Sixteen Steps on a Nanobody Interface

The target is an SseB protein N-terminal domain-containing protein from Gemmataceae, and the binder is a nanobody; residues are numbered sequentially along each chain.

Target: MSDEIQPFVVYRIDGAQMECALWQFKDGQKALAFFLSGDAATSFKESANLGPEWKIFCPAREALLQMLKGCHEAGIGYAVLDPDLERAKRIFNIQDILSAVAE

Starting nanobody: QVQLQESGGGLVQAGGSLRLSCAASGSGFRIGRMGWYRQAPGKEREFVAGISSGGSPDYADSVKGRFTISRDNDTVYLQMNSLKPEDTAVYYCAAFGINYDNPLTLNLYWGQGTQVTVSS

Structure prediction before any mutation:
């Protein structure tokens, strides 16, 4: 996992709540969706028919780390890079990412 | 809806201590990881400390050795020792969770914030 990649996420804000969009495997398991570019995130947002309240954010390294920890603690075991509605190009195990960063 | 309520902020002299508390309340959600962030005037909100549901803490480098995060169920605490003027900020409680009614989102909930002011 490259520590220098600054991926984008799709999110919305509702009052004091920030929601980050997840992606779902065929078996129902969930993954954090992240993207190499704003264009990729925009394409996903449009194809998933997410409304205009959904925005694109490139979290700083520490914020991304806390999101990954938050996912792991919530039972979201994977992150997927540049997914479309049916497939993900790359699948990352979040626990492996977190272990690699801790070293 | 989840509500996070902070308490314990205030004015303190440099070298002093404060203890912040934050309780999560509401229904229809499961709270996982909790933590503290801060925002000084004109700056972006930054991570201070986080704690897993199992009690495993982590800290920003700027506060290691001075701040201690701890947790009792859905209540999180931040003990702040050896405070410096640069610690002056609004401190926000944060929690990650899953809303049972919308399980295809990772949710990050924020409190209203509590002011900590460290005078020299």
């Amino acid at each position: 996992m490259s520590d220098e990649i600054q991926p984008f996420v799709v999110y919305r804000i509702d009052g004091a709540q920030m929601e980050c969009a997840l992606w779902q495997f065929k078996d129902g398991q969930k993954a954090l969706a992240f993207f190499l570019s704003g264009d990729a995130a925009t394409s996903f947002k449009e194809s998933a028919n997410l409304g205009p309240e959904w925005k694109i954010f490139c979290p700083a390294r520490e914020a991304l780390l806390q999101m990954l920890k938050g996912c792991h603690e919530a039972g979201i075991g994977y992150a997927v890079l540049d997914p479309d509605l049916e497939r993900a190009k790359r699948i990352f195990n979040i626990q492996d990412i977190l272990s690699a960063v801790a070293e | 809806q989840v509500q996070l309520q902070e308490s314990g902020g205030g004015l303190v002299q440099a070298g002093g201590s404060l203890r912040l508390s934050c309780a999560a309340s509401g229904s229809g959600f499961r709270i996982g990881r909790m933590g503290w962030y801060r925002q000084a005037p004109g700056k972006e909100r930054e991570f201070v400390a986080g704690i897993s549901s199992g009690g495993s803490p982590d800290y920003a480098d700027s506060v290691k050795g001075r701040f201690t995060i701890s947790r009792d169920n859905d209540t999180v605490y931040l003990q702040m020792n050896s405070l410096k003027p640069e610690d002056t900020a609004v401190y926000y409680c944060a929690a990650f969770g899953i809303n049972y009614d919308n399980p295809l989102t990772l949710n990050l909930y924020w409190g209203q914030g509590t002011q900590v002011t460290v005078s020299s």

Every structure and every outcome described here was computed by a model, and none has been checked in the laboratory.

The first step combined S53V in CDR2 with F96W in CDR3. S53 hydrogen-bonded to the target's E73 through both its backbone and its side chain, while F96 packed against the target's Q66, M67 and G70. The double mutant was a better predicted binder and became the working design. V53 kept only a loose contact with E73, and W96 covered the same three residues as before. Tryptophan's larger aromatic surface may have helped, but the two changes were not separated.

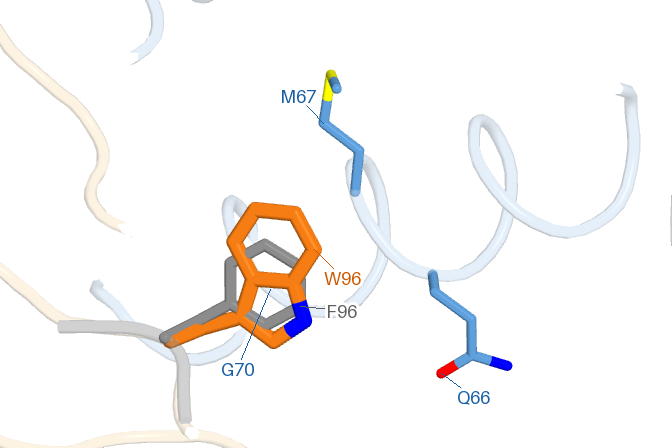
F96W, with the old side chain in gray, the new one in orange and the target's Q66, M67 and G70 in blue. Throughout, dashed lines are the polar contacts of just the one model drawn; only those that persist from model to model count as bonds in the text.

Next came four substitutions: R33N in CDR1, S52K in CDR2, and N107Y and L108M in CDR3. R33 hydrogen-bonded to the target's Q66 and formed a salt bridge with E73, despite sitting near the like-charged K69. S52 packed against E73, N107 lay loosely near Q17, M18 and E19, and L108 paired backbone to backbone with M18. Predicted affinity fell sharply, and the working design stayed as it was. The model could not place the variant reliably, so its new contacts cannot be read. Losing the positive charge of R33 beside E73 is one plausible cause among four changes.

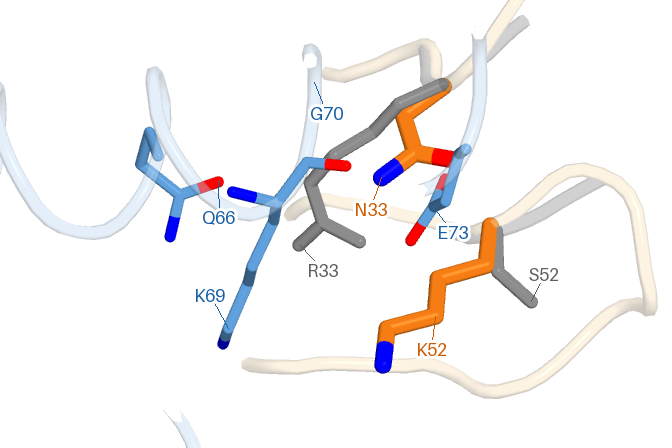
R33N and S52K, laid onto the earlier design's pose, with the target's Q66, K69, G70 and E73.

The following step paired P103F with L106P, both in CDR3. P103 made a backbone hydrogen bond to the target's K30. L106 paired backbone to backbone with C20 and packed its side chain against C71 and I76. By the model, this variant was far less likely to bind, and it was set aside. No dependable arrangement emerged for either new residue. Proline restricts backbone hydrogen bonding, so a lost pairing with C20 may have contributed.

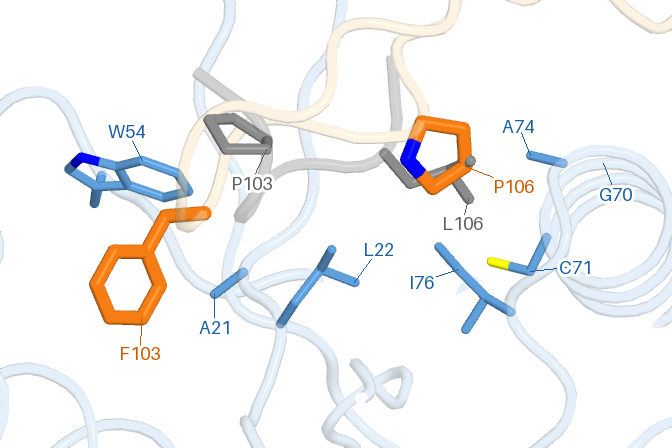
L106P and P103F, with the target's A21, L22, W54, G70, C71, A74 and I76.

Four positions then changed together: R30G in CDR1, V53G and D58Q in CDR2, and L104Q in CDR3. R30 and V53 touched the target only lightly, near E73. D58 held a salt bridge with K69 and a hydrogen bond to Q66, though it also sat close to the acidic E62. L104 paired with L22 through its backbone and packed on Q24 and K30. The modelled interaction became much weaker, leaving the working design unchanged. With no trustworthy pose, the individual effects stay hidden, but glutamine carries no charge and could not have kept the salt bridge to K69.

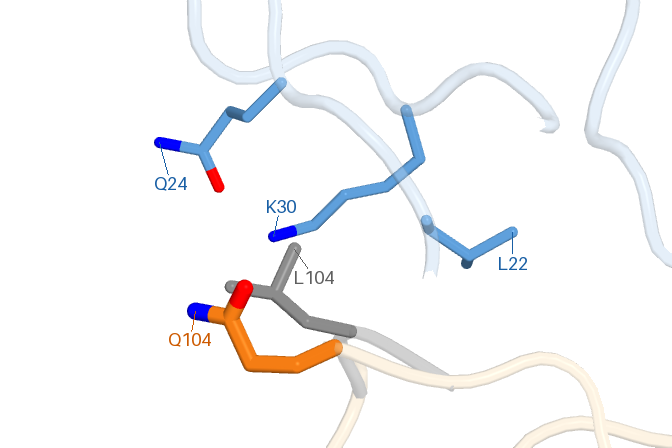
L104Q, with the target's L22, Q24 and K30.

Another foursome followed: R30Y and R33K in CDR1, I51D in CDR2 and Y109F in CDR3. R30 was still a light contact, R33 had its bonds to the target's Q66 and E73, I51 only grazed E73, and Y109 packed against Q17. The combination was predicted to bind far worse and was not kept. Its placement was too uncertain to show what replaced the old contacts. I51D put a negative charge near the acidic E73, which probably did not help.

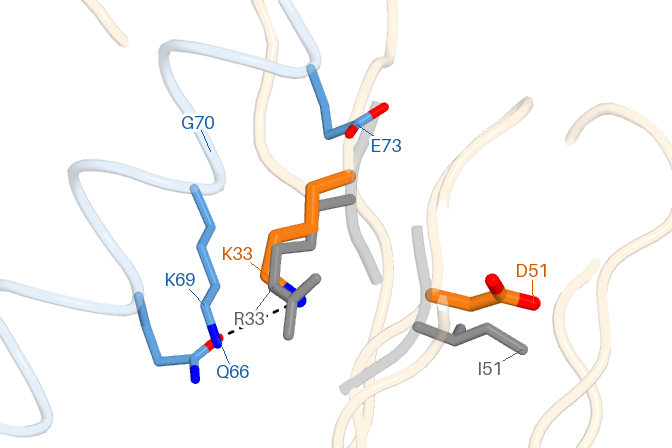
R33K and I51D, with the target's Q66, K69, G70 and E73.

R33K returned in the next step, now with L106K. The arginine's partners were again Q66 and E73, and L106 still joined its backbone to C20 while its side chain packed on C71 and I76. This pair, too, was a far poorer predicted binder, so the working design stood. Its contacts could not be resolved. Lysine at 106 would bring a charge to a place where an oily side chain had packed, a likely handicap, although R33K may share the blame.

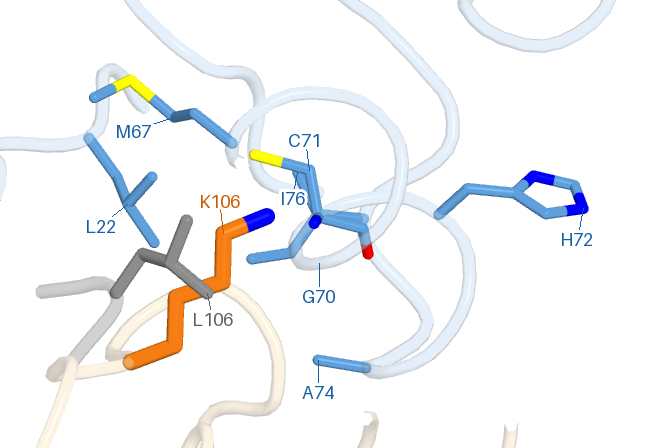
L106K, laid onto the earlier design's pose, with the target's L22, M67, G70, C71, H72, A74 and I76.

The step after that trimmed two oily CDR3 residues, with I98S and L106G. I98 packed against the target's A74, and L106 had the same contacts with C20, C71 and I76. Predicted affinity dropped by a large margin, and neither change was carried forward. The model gave no firm view of the new interface. Glycine has no side chain with which to pack on C71 and I76, which may explain part of the loss.

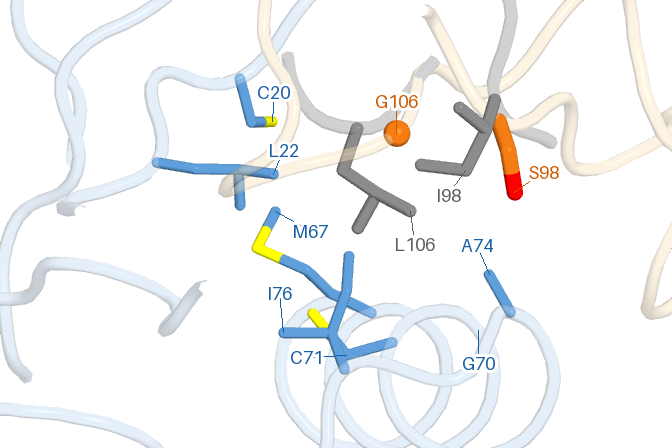
L106G and I98S, laid onto the earlier design's pose, with the target's C20, L22, M67, G70, C71, A74 and I76.

N102R and N107T, both in CDR3, came next. N102 hydrogen-bonded to the target's E19, and N107 made only slight contact with Q17, M18 and E19. The modelled interaction got stronger, and this variant became the working design. R102 formed a salt bridge with E19 and packed on it, even with the like-charged R12 nearby, while T107 packed on Q17 and E19. The opposite charges of R102 and E19 offer a reasonable explanation, though T107 may have helped.

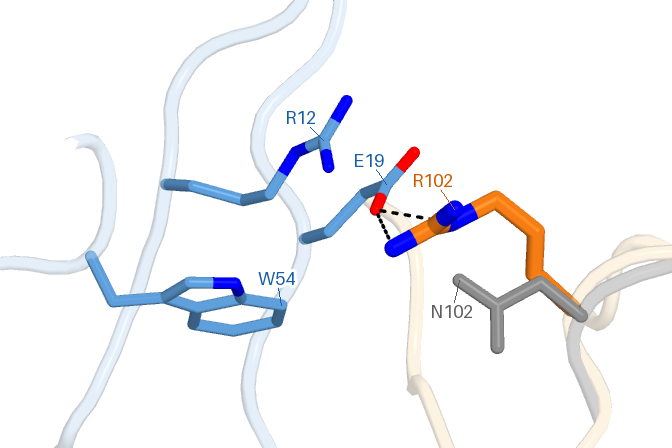
N102R, with the target's R12, E19 and W54.

The next step made four changes: R30Y in CDR1, with I98V, L104G and T105V in CDR3. R30 now hydrogen-bonded to the backbone of the target's A74, and I98 packed on that same residue. L104 paired with L22 and packed on Q24 and K30, while T105 packed on E19. Together they made a better predicted binder, which was adopted as the working design. Y30 packed on A74, V98 touched A74 and I76 lightly, and G104 kept the backbone pairing without the side-chain packing. V105 reached W54 as well as E19, and its oilier side chain may suit that tryptophan.

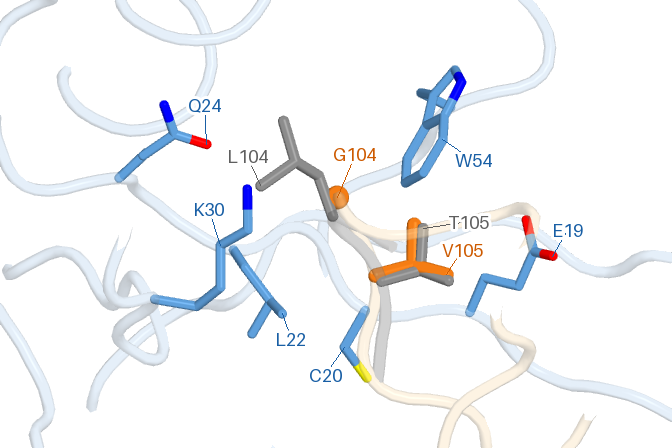
L104G and T105V, with the target's E19, C20, L22, Q24, K30 and W54.

Y30R then restored the original CDR1 arginine, alongside L106F in CDR3. Y30 packed on the target's A74; L106 paired with C20 and packed on L22, C71 and I76. The result was predicted to bind far worse, so the working design kept both old residues. Yet R30 regained its hydrogen bond to the A74 backbone, and F106 kept the C20 pairing while also packing on G70 and A74. The contacts do not explain the drop.

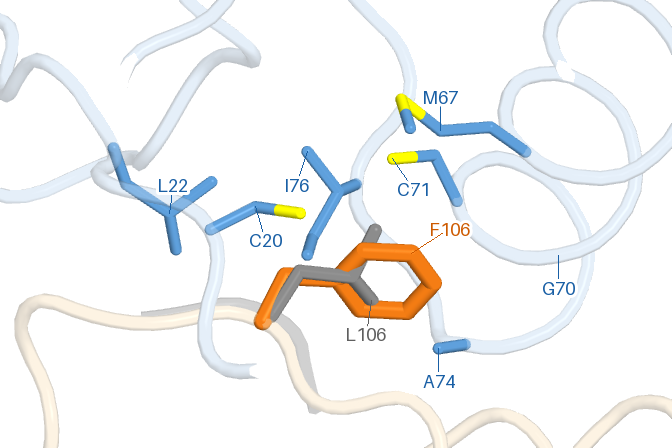
L106F, with the target's C20, L22, M67, G70, C71, A74 and I76.

Two charged residues were replaced in the following step, by D58N in CDR2 and R102S in CDR3. D58 had its salt bridge with K69 and hydrogen bond to Q66, and R102 its salt bridge with E19. By the model, the variant was much less likely to bind, and it was dropped. N58 only brushed Q66 and K69, and S102 had no steady contact with the target. Both salt bridges were gone, the likeliest reason for the decline.

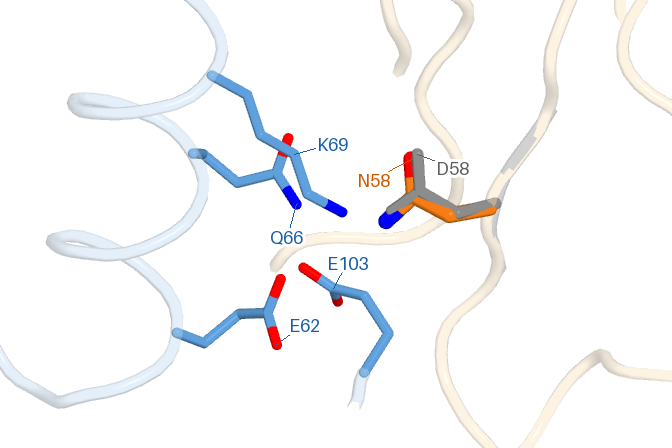
D58N, with the target's E62, Q66, K69 and E103.

S52N in CDR2 was next joined with L106I in CDR3. S52 was a faint contact with the target's E73, and L106 kept its backbone bond to C20 and its packing on L22, C71 and I76. Predicted affinity was essentially unchanged, and the working design was retained. N52 packed on E73, while I106 preserved all of the leucine's contacts and added packing on C20. Isoleucine is as oily as leucine and similar in size, which may be why the swap was tolerated.

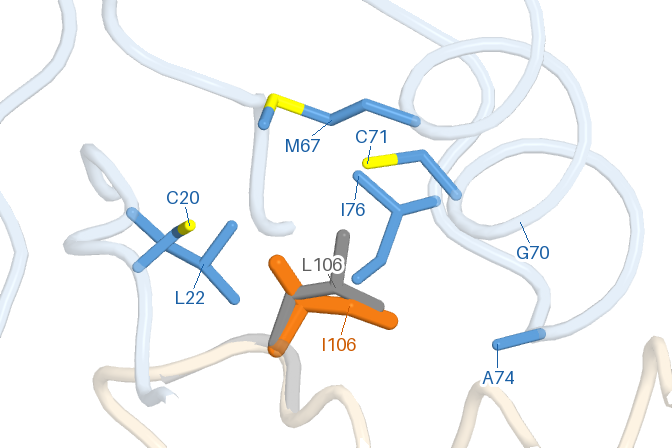
L106I, with the target's C20, L22, M67, G70, C71, A74 and I76.

The next pair was R33G in CDR1 and L106V in CDR3. R33 was bonded to the target's Q66 and E73, and L106 was in its usual place against C20, L22, C71 and I76. The double mutant was a far poorer predicted binder and went no further. No reliable pose was available for comparison. Glycine removes the arginine's charge and all its side-chain contacts, a probable cause, but the shorter valine cannot be cleared.

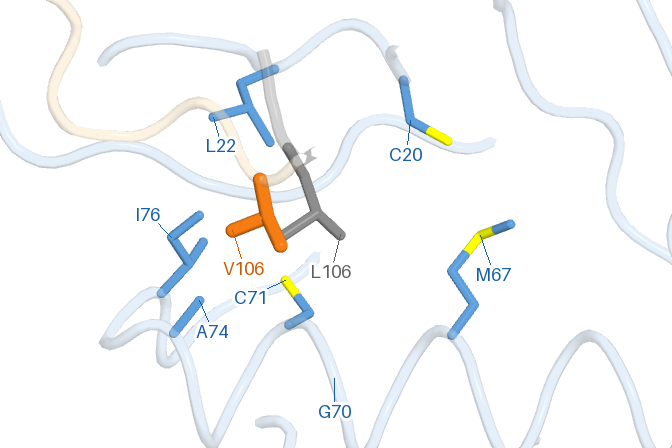
L106V, laid onto the earlier design's pose, with the target's C20, L22, M67, G70, C71, A74 and I76.

R33Y in CDR1 was then tried with T107V in CDR3. R33 was making the same contacts with Q66 and E73, and T107 packed on Q17. The modelled interaction weakened greatly, so the working design was left alone. Y33 kept the hydrogen bond to Q66 and packed on K69 and E73, but the salt bridge was lost, and nearby D58 lost its own bond to Q66. V107 still packed on Q17, and on E19 too. The missing positive charge opposite E73 is the likelier culprit.

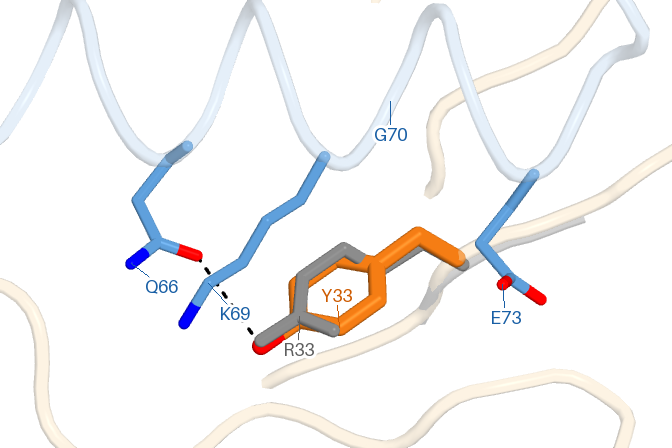
R33Y, with the target's Q66, K69, G70 and E73.

The step that followed changed V105T and Y109L, both in CDR3. V105 packed on the target's E19 and W54, and Y109 on Q17. This version was predicted to bind worse, a clear but less drastic fall, and it was not adopted. T105 kept E19 but lost W54, while L109 still packed on Q17. Threonine's greater polarity may suit W54 less well, though the loss of an aromatic ring at 109 could also matter.

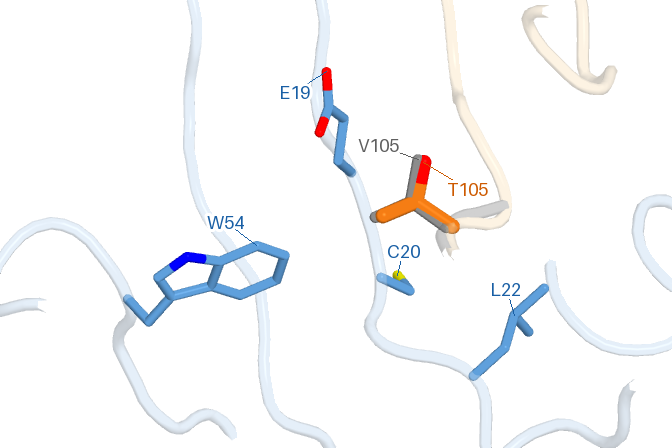
V105T, with the target's E19, C20, L22 and W54.

Four more substitutions came as a set: Y30F in CDR1, S52K and D58S in CDR2, and L108V in CDR3. Y30 packed on the target's A74, S52 sat lightly by E73, D58 bonded to Q66 and K69, and L108 paired with M18 through its backbone and packed on it. Predicted affinity decreased severely, and the working design remained in place. The new contacts could not be modelled with confidence. Serine has no charge to offer K69, so losing that salt bridge probably contributed.

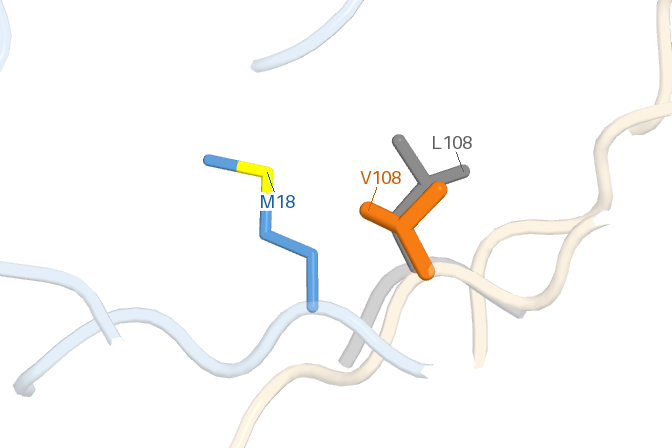
L108V, with the target's M18.

The best design overall is therefore the one that emerged from the step with R30Y, I98V, L104G and T105V, which also carries S53V, F96W, N102R and N107T. It is a far better predicted binder than the starting nanobody.

Final design: QVQLQESGGGLVQAGGSLRLSCAASGSGFYIGRMGWYRQAPGKEREFVAGISVGGSPDYADSVKGRFTISRDNDTVYLQMNSLKPEDTAVYYCAAWGVNYDRPGVLTLYWGQGTQVTVSS

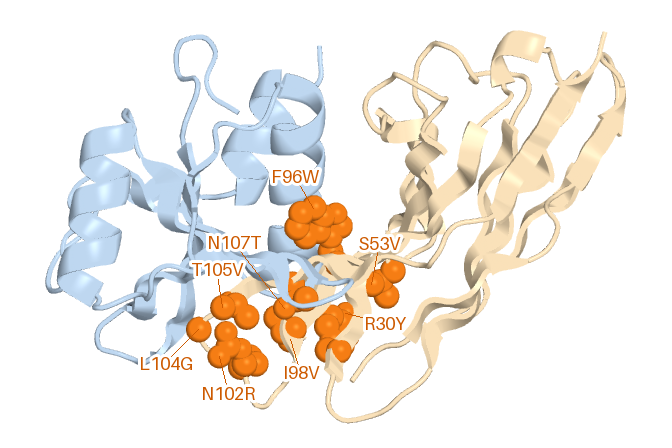
The whole final complex, with the target in pale blue, the binder in pale orange and the side chains that differ from the start shown as orange spheres.

What the predictions favor is a binder that matches the target's charges. On the target's helical face, R33 answers E73 and D58 answers K69, and both also bond to Q66. Every replacement at these two positions came with a large predicted loss. Even lysine at 33, which keeps the positive charge, fared badly both times, so charge alone may not be enough. Other changes were always present, however, so no single swap is proven harmful. At 102, a positive side chain facing E19 is favored, and W96 is a promising aromatic cover for Q66, M67 and G70.

Along the target's strand, the binder's CDR3 needs backbone pairing with M18, C20 and L22. Position 106 appears to want a medium-sized oily side chain: leucine and isoleucine scored alike, whereas proline, lysine, glycine, valine and phenylalanine all appeared in much poorer combinations. Position 104 seems to need little more than its backbone, since glycine was accepted there. Valine at 105 suits W54, leucine at 108 is best left alone, and tyrosine at 109 is the safer choice against Q17. The main things to avoid are stripping charge from 33, 58 or 102, and putting a charged, very small or backbone-restricting residue at 106.